Student: Which surface of the target, the Marinimicrobium heat shock protein HslJ, does this nanobody cover?

Target: MRRTMRAFKTLALMALALSAVTACQSFRTAAEQQSGPSLSEFQGSWRVVALSGDELDSSSHAFVEFSEPPRLTGNGGCNRFFGVYQYDESGLRIDSSLGSTRMACAAPVMAQEARMFELLPQAIAVQLTGSDVLVLKDADGTELLRATRQP

Starting nanobody: QVQLQESGGGLVQAGGSLRLSCAASGNTFYIVVMGWYRQAPGKERELVASIYIDGVTEYADSVKGRFTISRDNAKNTVYLQMNSLKPEDTAVYYCAAIDLSARLLLFDRPSDVQYWGQGTQVTVSS

The two are predicted to dock like this:
Amino acid sequence: MRRTMRAFKTLALMALALSAVTACQSFRTAAEQQSGPSLSEFQGSWRVVALSGDELDSSSHAFVEFSEPPRLTGNGGCNRFFGVYQYDESGLRIDSSLGSTRMACAAPVMAQEARMFELLPQAIAVQLTGSDVLVLKDADGTELLRATRQP
Amino acid sequence: QVQLQESGGGLVQAGGSLRLSCAASGNTFYIVVMGWYRQAPGKERELVASIYIDGVTEYADSVKGRFTISRDNAKNTVYLQMNSLKPEDTAVYYCAAIDLSARLLLFDRPSDVQYWGQGTQVTVSS
Repeated sequence: MRRTMRAFKTLALMALALSAVTACQSFRTAAEQQSGPSLSEFQGSWRVVALSGDELDSSSHAFVEFSEPPRLTGNGGCNRFFGVYQYDESGLRIDSSLGSTRMACAAPVMAQEARMFELLPQAIAVQLTGSDVLVLKDADGTELLRATRQP
Repeated sequence: QVQLQESGGGLVQAGGSLRLSCAASGNTFYIVVMGWYRQAPGKERELVASIYIDGVTEYADSVKGRFTISRDNAKNTVYLQMNSLKPEDTAVYYCAAIDLSARLLLFDRPSDVQYWGQGTQVTVSS
């Protein structure tokens, strides 16, 4: 009887220690889920180099600018566009009601622009590589848009 | 609702300068374009200059090189610096704006404008 009570006390102490480690890992994991860049780190102008993994022609002038919220501006390759964005603990949100100029360009340029305007409102997550490469991702972690910082 | 308040009009001699200001007030609208129209007696209202929130500017040919439009996005204020004024610049100058609710973002004609100021008189004496 006395040896069995000492073994139970030892097992109980080990179980408490394991529980504490698991709780600490859970808190760290929860804290790290909001690990995207700060707003000030990704604000600025970004030249779009790929849409859904499809690289744009090197002559493309497409870009996106994240200014002081809620101001989103840019060019889809033909038309300048204007939108509303928010960025907080829930991630990135871009209003689907993008406004744009109504210029006509060559059909491939117009198709690329339409694709960009379709993808932007799907963005939920922002990833930076160094200070130079921006990746916008959907809720599943799929790359929607890749861009490089410009002046 | 967006309200536009103009200031800076007046009487000036030919060759002189004036600076017009227009402050926008109201709710959370995304004001995409601000600018100036003018109307001389007996004439139609015409675009003078416009500036988009992204900084792109446009000018009427008659004022290029003499007038400069600028914008303070934080204050929702547009300015028109008018230099080398001529008697033909005499008109009522109207501040004008459109916000993001206008899906077709045109600013070429008075019918494109969503919001008007009350106007400020500019008189250039010879």

Tutor: It lies across strands bearing R71, T73, R80, F82, G83 and V84, and reaches a loop running from D95 to R102. Both chains are numbered sequentially, with no antibody scheme. All the structures and shifts in binding here come from computation, not measurement.

Student: The first step changes the binder's CDR3 with L100H and L104F. L100 rests on the target's F82 and G83, and L104 on its R102. What happens?

Tutor: Predicted affinity decreases sharply. F104 still meets R102, but H100 trades F82 and G83 for V84. A polar ring may suit that greasy spot less than leucine, though either change could be responsible.

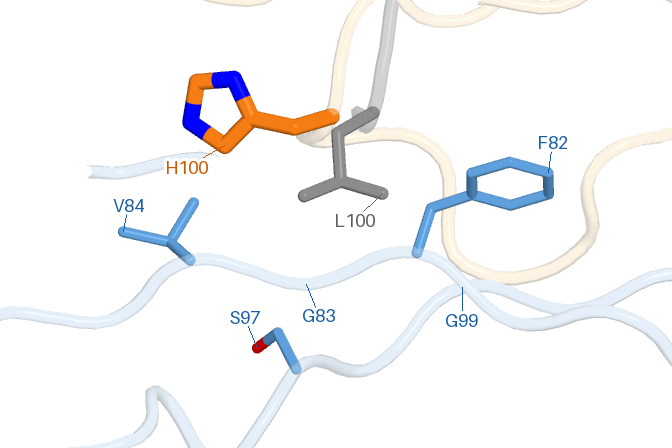
L100H near the target's F82, G83 and V84, with the old side chain gray, the new one orange and target residues blue. Dashes in these pictures mark polar contacts in a single prediction; the discussion ignores those that don't recur across predictions.

Student: What about D54Y with L104W? D54, in CDR2, touches the target's T73 and F82 and forms a salt bridge with R80, while L104 meets its R102.

Tutor: The pair is expected to hurt badly, and the binder finds no reliable placement. Losing the charge pair is a plausible cause, but so is the added bulk.

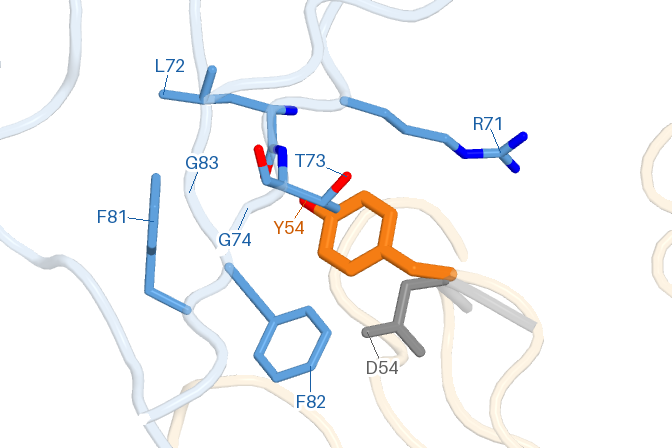
D54Y laid onto the earlier design's pose, near the target's R71, T73 and F82.

Student: And I98A? This CDR3 isoleucine has no lasting contact with the target.

Tutor: Predicted affinity decreases. Alanine makes no steady contact either, so the interface offers no explanation. Perhaps isoleucine supports the loop's shape.

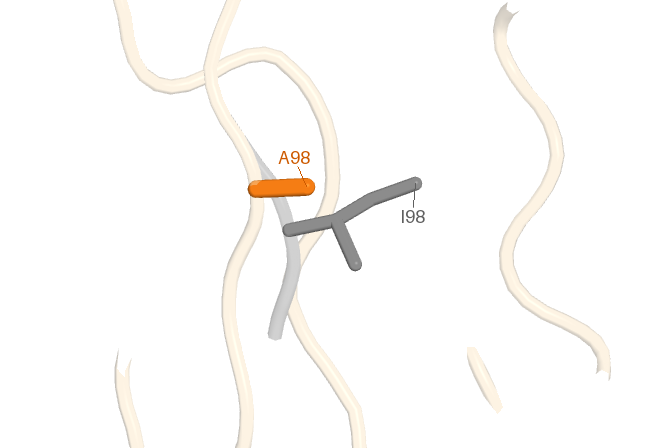
I98A, with no target residue close enough to draw.

Student: In CDR2, I53 lies against the target's R71 and F82. How does I53T fare?

Tutor: Predicted affinity is essentially unchanged. The smaller threonine keeps R71 and lets go of F82, suggesting that this particular contact is dispensable. Isoleucine stays.

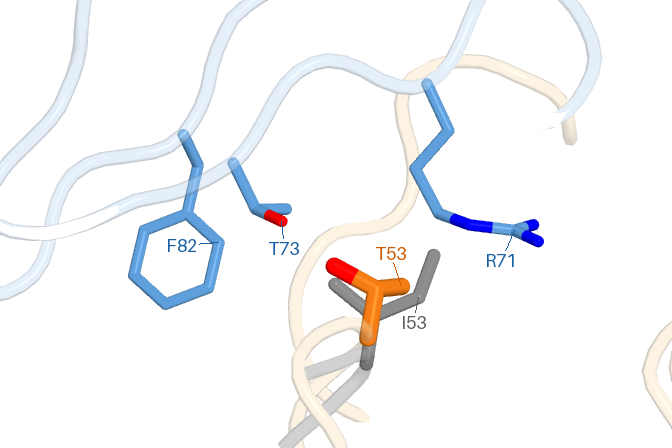
I53T beside the target's R71, T73 and F82.

Student: Suppose D54N is made alone, at the aspartate paired with the target's R80.

Tutor: There is a steep decrease in predicted affinity, and no dependable pose. Asparagine is nearly the same size but neutral, which points to the negative charge as what matters.

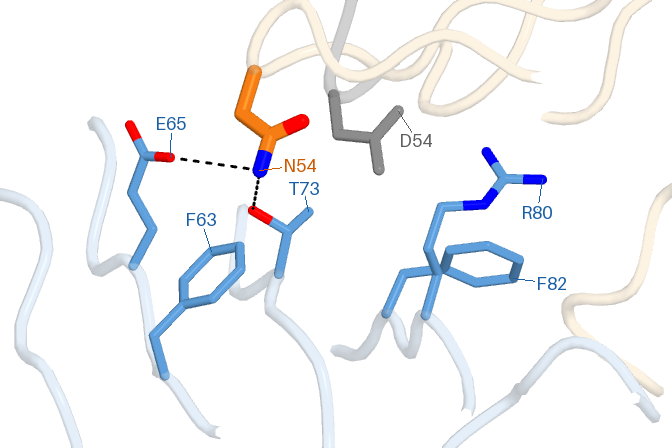
D54N with the target's T73, R80 and F82.

Student: What does L106G do? That CDR3 leucine has no steady partner on the target.

Tutor: It is expected to help, and this design becomes the current lead. G106 only grazes the target's R102, but the binder's L105 gains a backbone-to-backbone hydrogen bond with the target's S100. Glycine's flexibility may let the two loops line up.

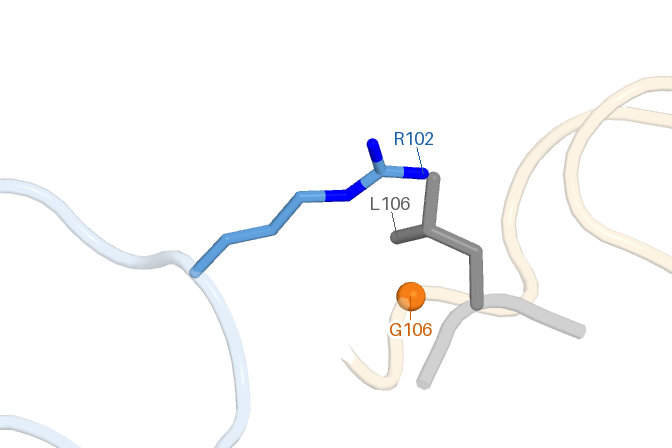
L106G near the target's R102.

Student: With G106 in place, what of V56W? This CDR2 valine leans on the target's R80.

Tutor: Predicted affinity decreases relative to the current lead. Tryptophan still touches R80, but the binder's Y52 no longer does, so the large ring probably crowds out its neighbour.

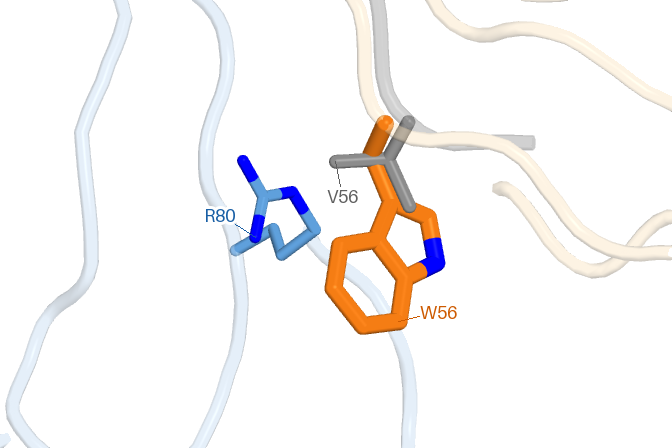
V56W beside the target's R80.

Student: How about D54F, replacing the aspartate that meets the target's T73, F82 and R80?

Tutor: It is expected to hurt severely, and the complex cannot be modelled with confidence. A ring might in principle stack on F82, but it cannot supply a countercharge for R80.

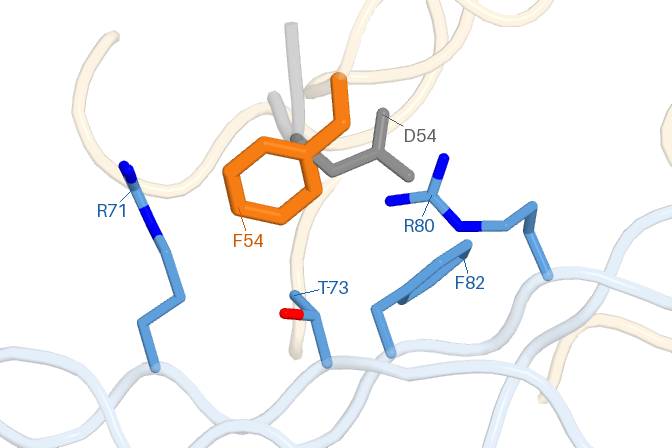
D54F among the target's R71, T73, R80 and F82.

Student: The binder's R109, in CDR3, sits close to a like charge, the target's R102. What comes of R109K?

Tutor: Predicted affinity hardly moves, so arginine stays. Lysine makes no steady contact but is still positive, so this says little about whether the repulsion matters.

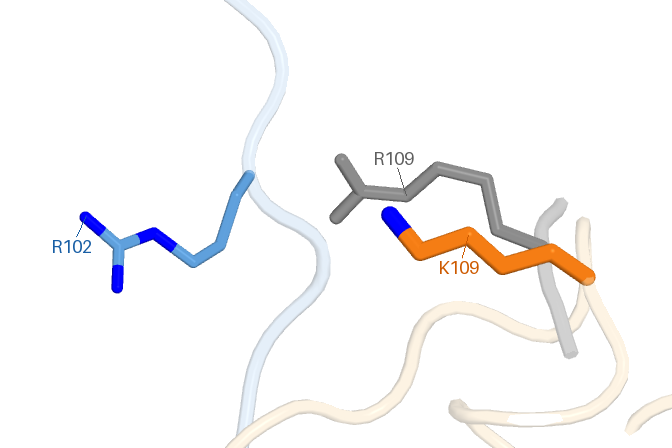
R109K near the target's R102.

Student: Now take L100W with R103D, both in CDR3. L100 covers the target's F82 and G83, and R103 shares a backbone hydrogen bond with its S100.

Tutor: Together they bring a large decrease in predicted affinity. W100 moves to the target's V84 and D95, D103 has no lasting contact, and the binder's Y30 and L105 both lose F82. Like histidine, tryptophan may fit poorly where leucine sat, but neither comes without a second change.

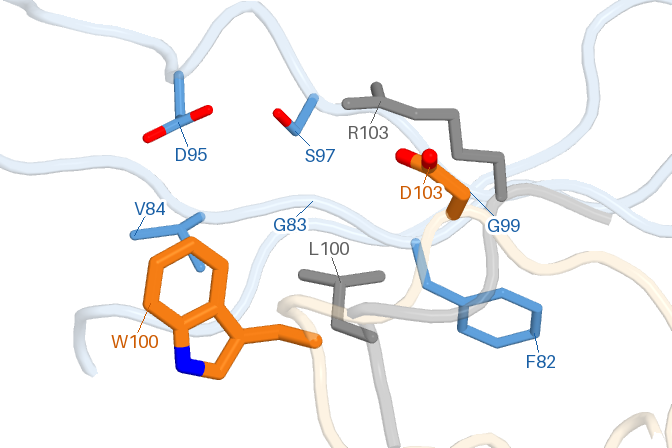
L100W, from the step with R103D, near the target's F82, G83, V84 and D95.

Student: And T57I with L104I? T57, in CDR2, has no regular target contact, and L104 lies on the target's R102.

Tutor: Predicted affinity increases, and both changes join G106 in the current lead. I57 still lacks a partner and I104 still lies on R102, so the contacts don't explain the gain or show which change earns it.

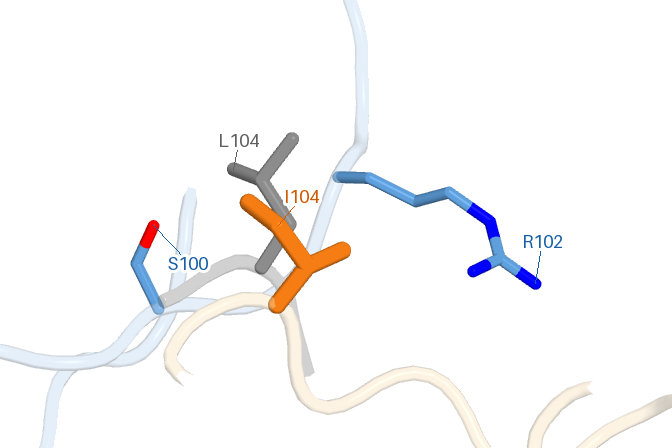
L104I beside the target's S100 and R102.

Student: What follows from Y52S with R109Y? Y52, in CDR2, presses on the target's R80 and F82, while R109 is near its R102.

Tutor: This combination is expected to hurt greatly. S52 hydrogen-bonds to R80 but gives up the ring's packing, and Y109 finds no steady partner. One polar bond may be poor payment for a broad aromatic face, although Y109 could share the blame.

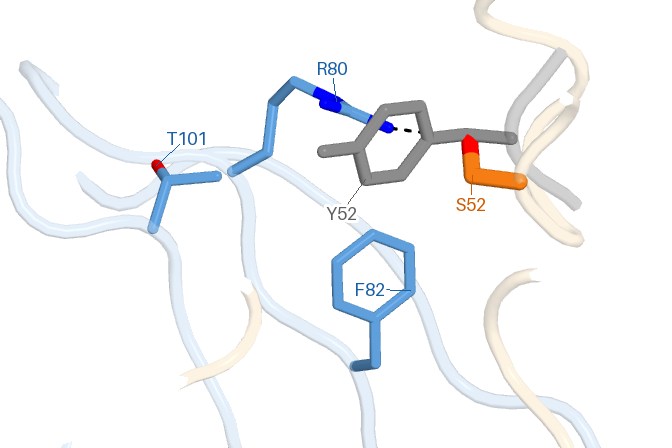
Y52S with the target's R80, F82 and T101.

Student: Consider Y30R with D54E. Y30, in CDR1, spreads over the target's R71, F82, G83 and V84, and hydrogen-bonds to the backbone of L72 and G83. D54 pairs with R80.

Tutor: Predicted affinity decreases substantially. R30 swaps those contacts for a salt bridge with the target's D95, while E54 keeps T73, F82 and the bridge to R80. Losing tyrosine seems the likelier cause, but glutamate's extra length may also cost something.

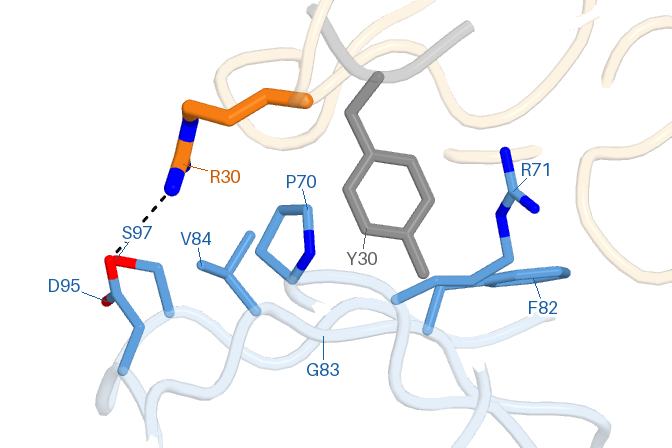
Y30R near the target's R71, F82, G83, V84 and D95.

Student: How do Y52W and A102R fare? Y52 sits on the target's R80 and F82, and the binder's A102, in CDR3, has no steady contact.

Tutor: They are expected to help, and both enter the current lead. W52 keeps R80 and F82 and adds the target's T101. The new arginine brushes the target's G99, and the binder's R103 gains a hydrogen bond to the backbone of S96. Meanwhile the binder's Y30 loses R71 and its bonds to L72 and G83. The wider ring and firmer hold on the target's loop may outweigh that, though the credit can't be divided.

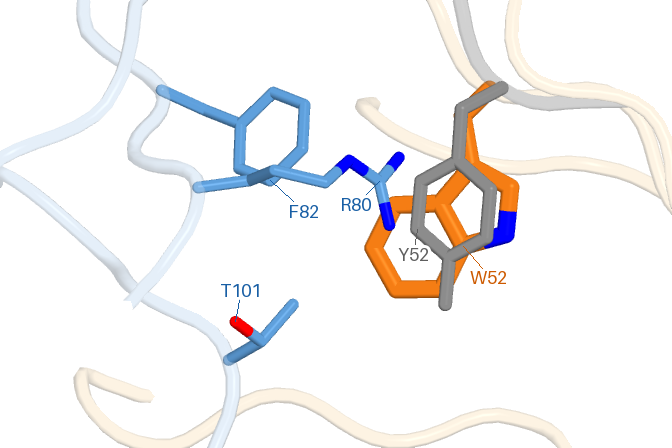
Y52W with the target's R80, F82 and T101.

Student: What about D54V with V56W? Both original residues touch the target's R80, and D54 also meets T73 and F82.

Tutor: Predicted affinity decreases steeply, and no trustworthy pose emerges. That fits the other neutral replacements of D54, and V56W is expected to hurt even alone. The current lead stands.

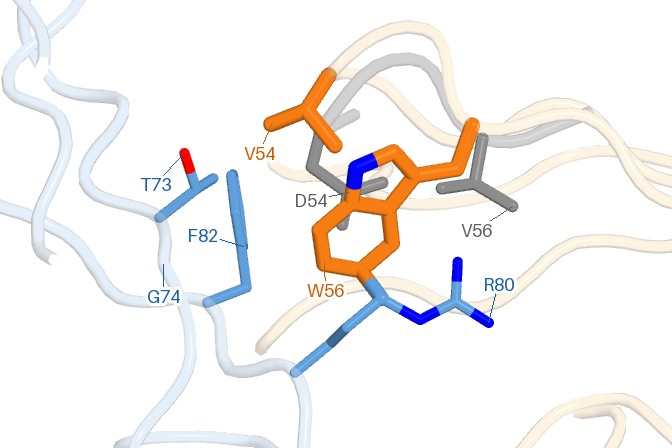
D54V and V56W near the target's T73, R80 and F82.

Student: Which design comes out best overall?

Tutor: The one carrying Y52W, T57I, A102R, L104I and L106G. Its predicted affinity is far above the starting design's, and its interface is modelled with confidence.

Final nanobody: QVQLQESGGGLVQAGGSLRLSCAASGNTFYIVVMGWYRQAPGKERELVASIWIDGVIEYADSVKGRFTISRDNAKNTVYLQMNSLKPEDTAVYYCAAIDLSRRILGFDRPSDVQYWGQGTQVTVSS

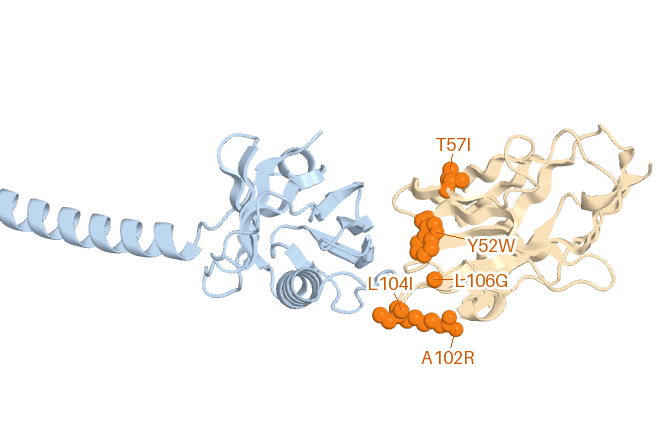
The whole final complex, with the target pale blue, the binder pale orange and side chains that differ from the start as orange spheres.

Student: So what does this target want from a binder?

Tutor: The predictions favor nonpolar cover for the target's F82, supplied by the binder's V32, W52, I53, L100 and L105, next to a negative charge for the target's R80. Aspartate at binder position 54 provides that charge, and every design with a neutral residue there loses its reliable pose. Around it, they favor a broad aromatic ring at 52 and a compact side chain at 56. The binder's F29 and Y30 cover the target's V84, with Y30 also hydrogen-bonding to D95.

Along the target's loop, they favor backbone pairing from the binder's R103 and L105 to S100, apparently eased by glycine at 106. The target's R102 is met by the binder's aliphatic I104 and acidic D108 and D112, though no step probes those two acids.

They argue against neutralizing the binder's D54, enlarging V56 to tryptophan or trimming I98 to alanine. With less certainty, since these changes come in pairs, they also disfavor rings at 100 or 104, serine at 52 and arginine at 30.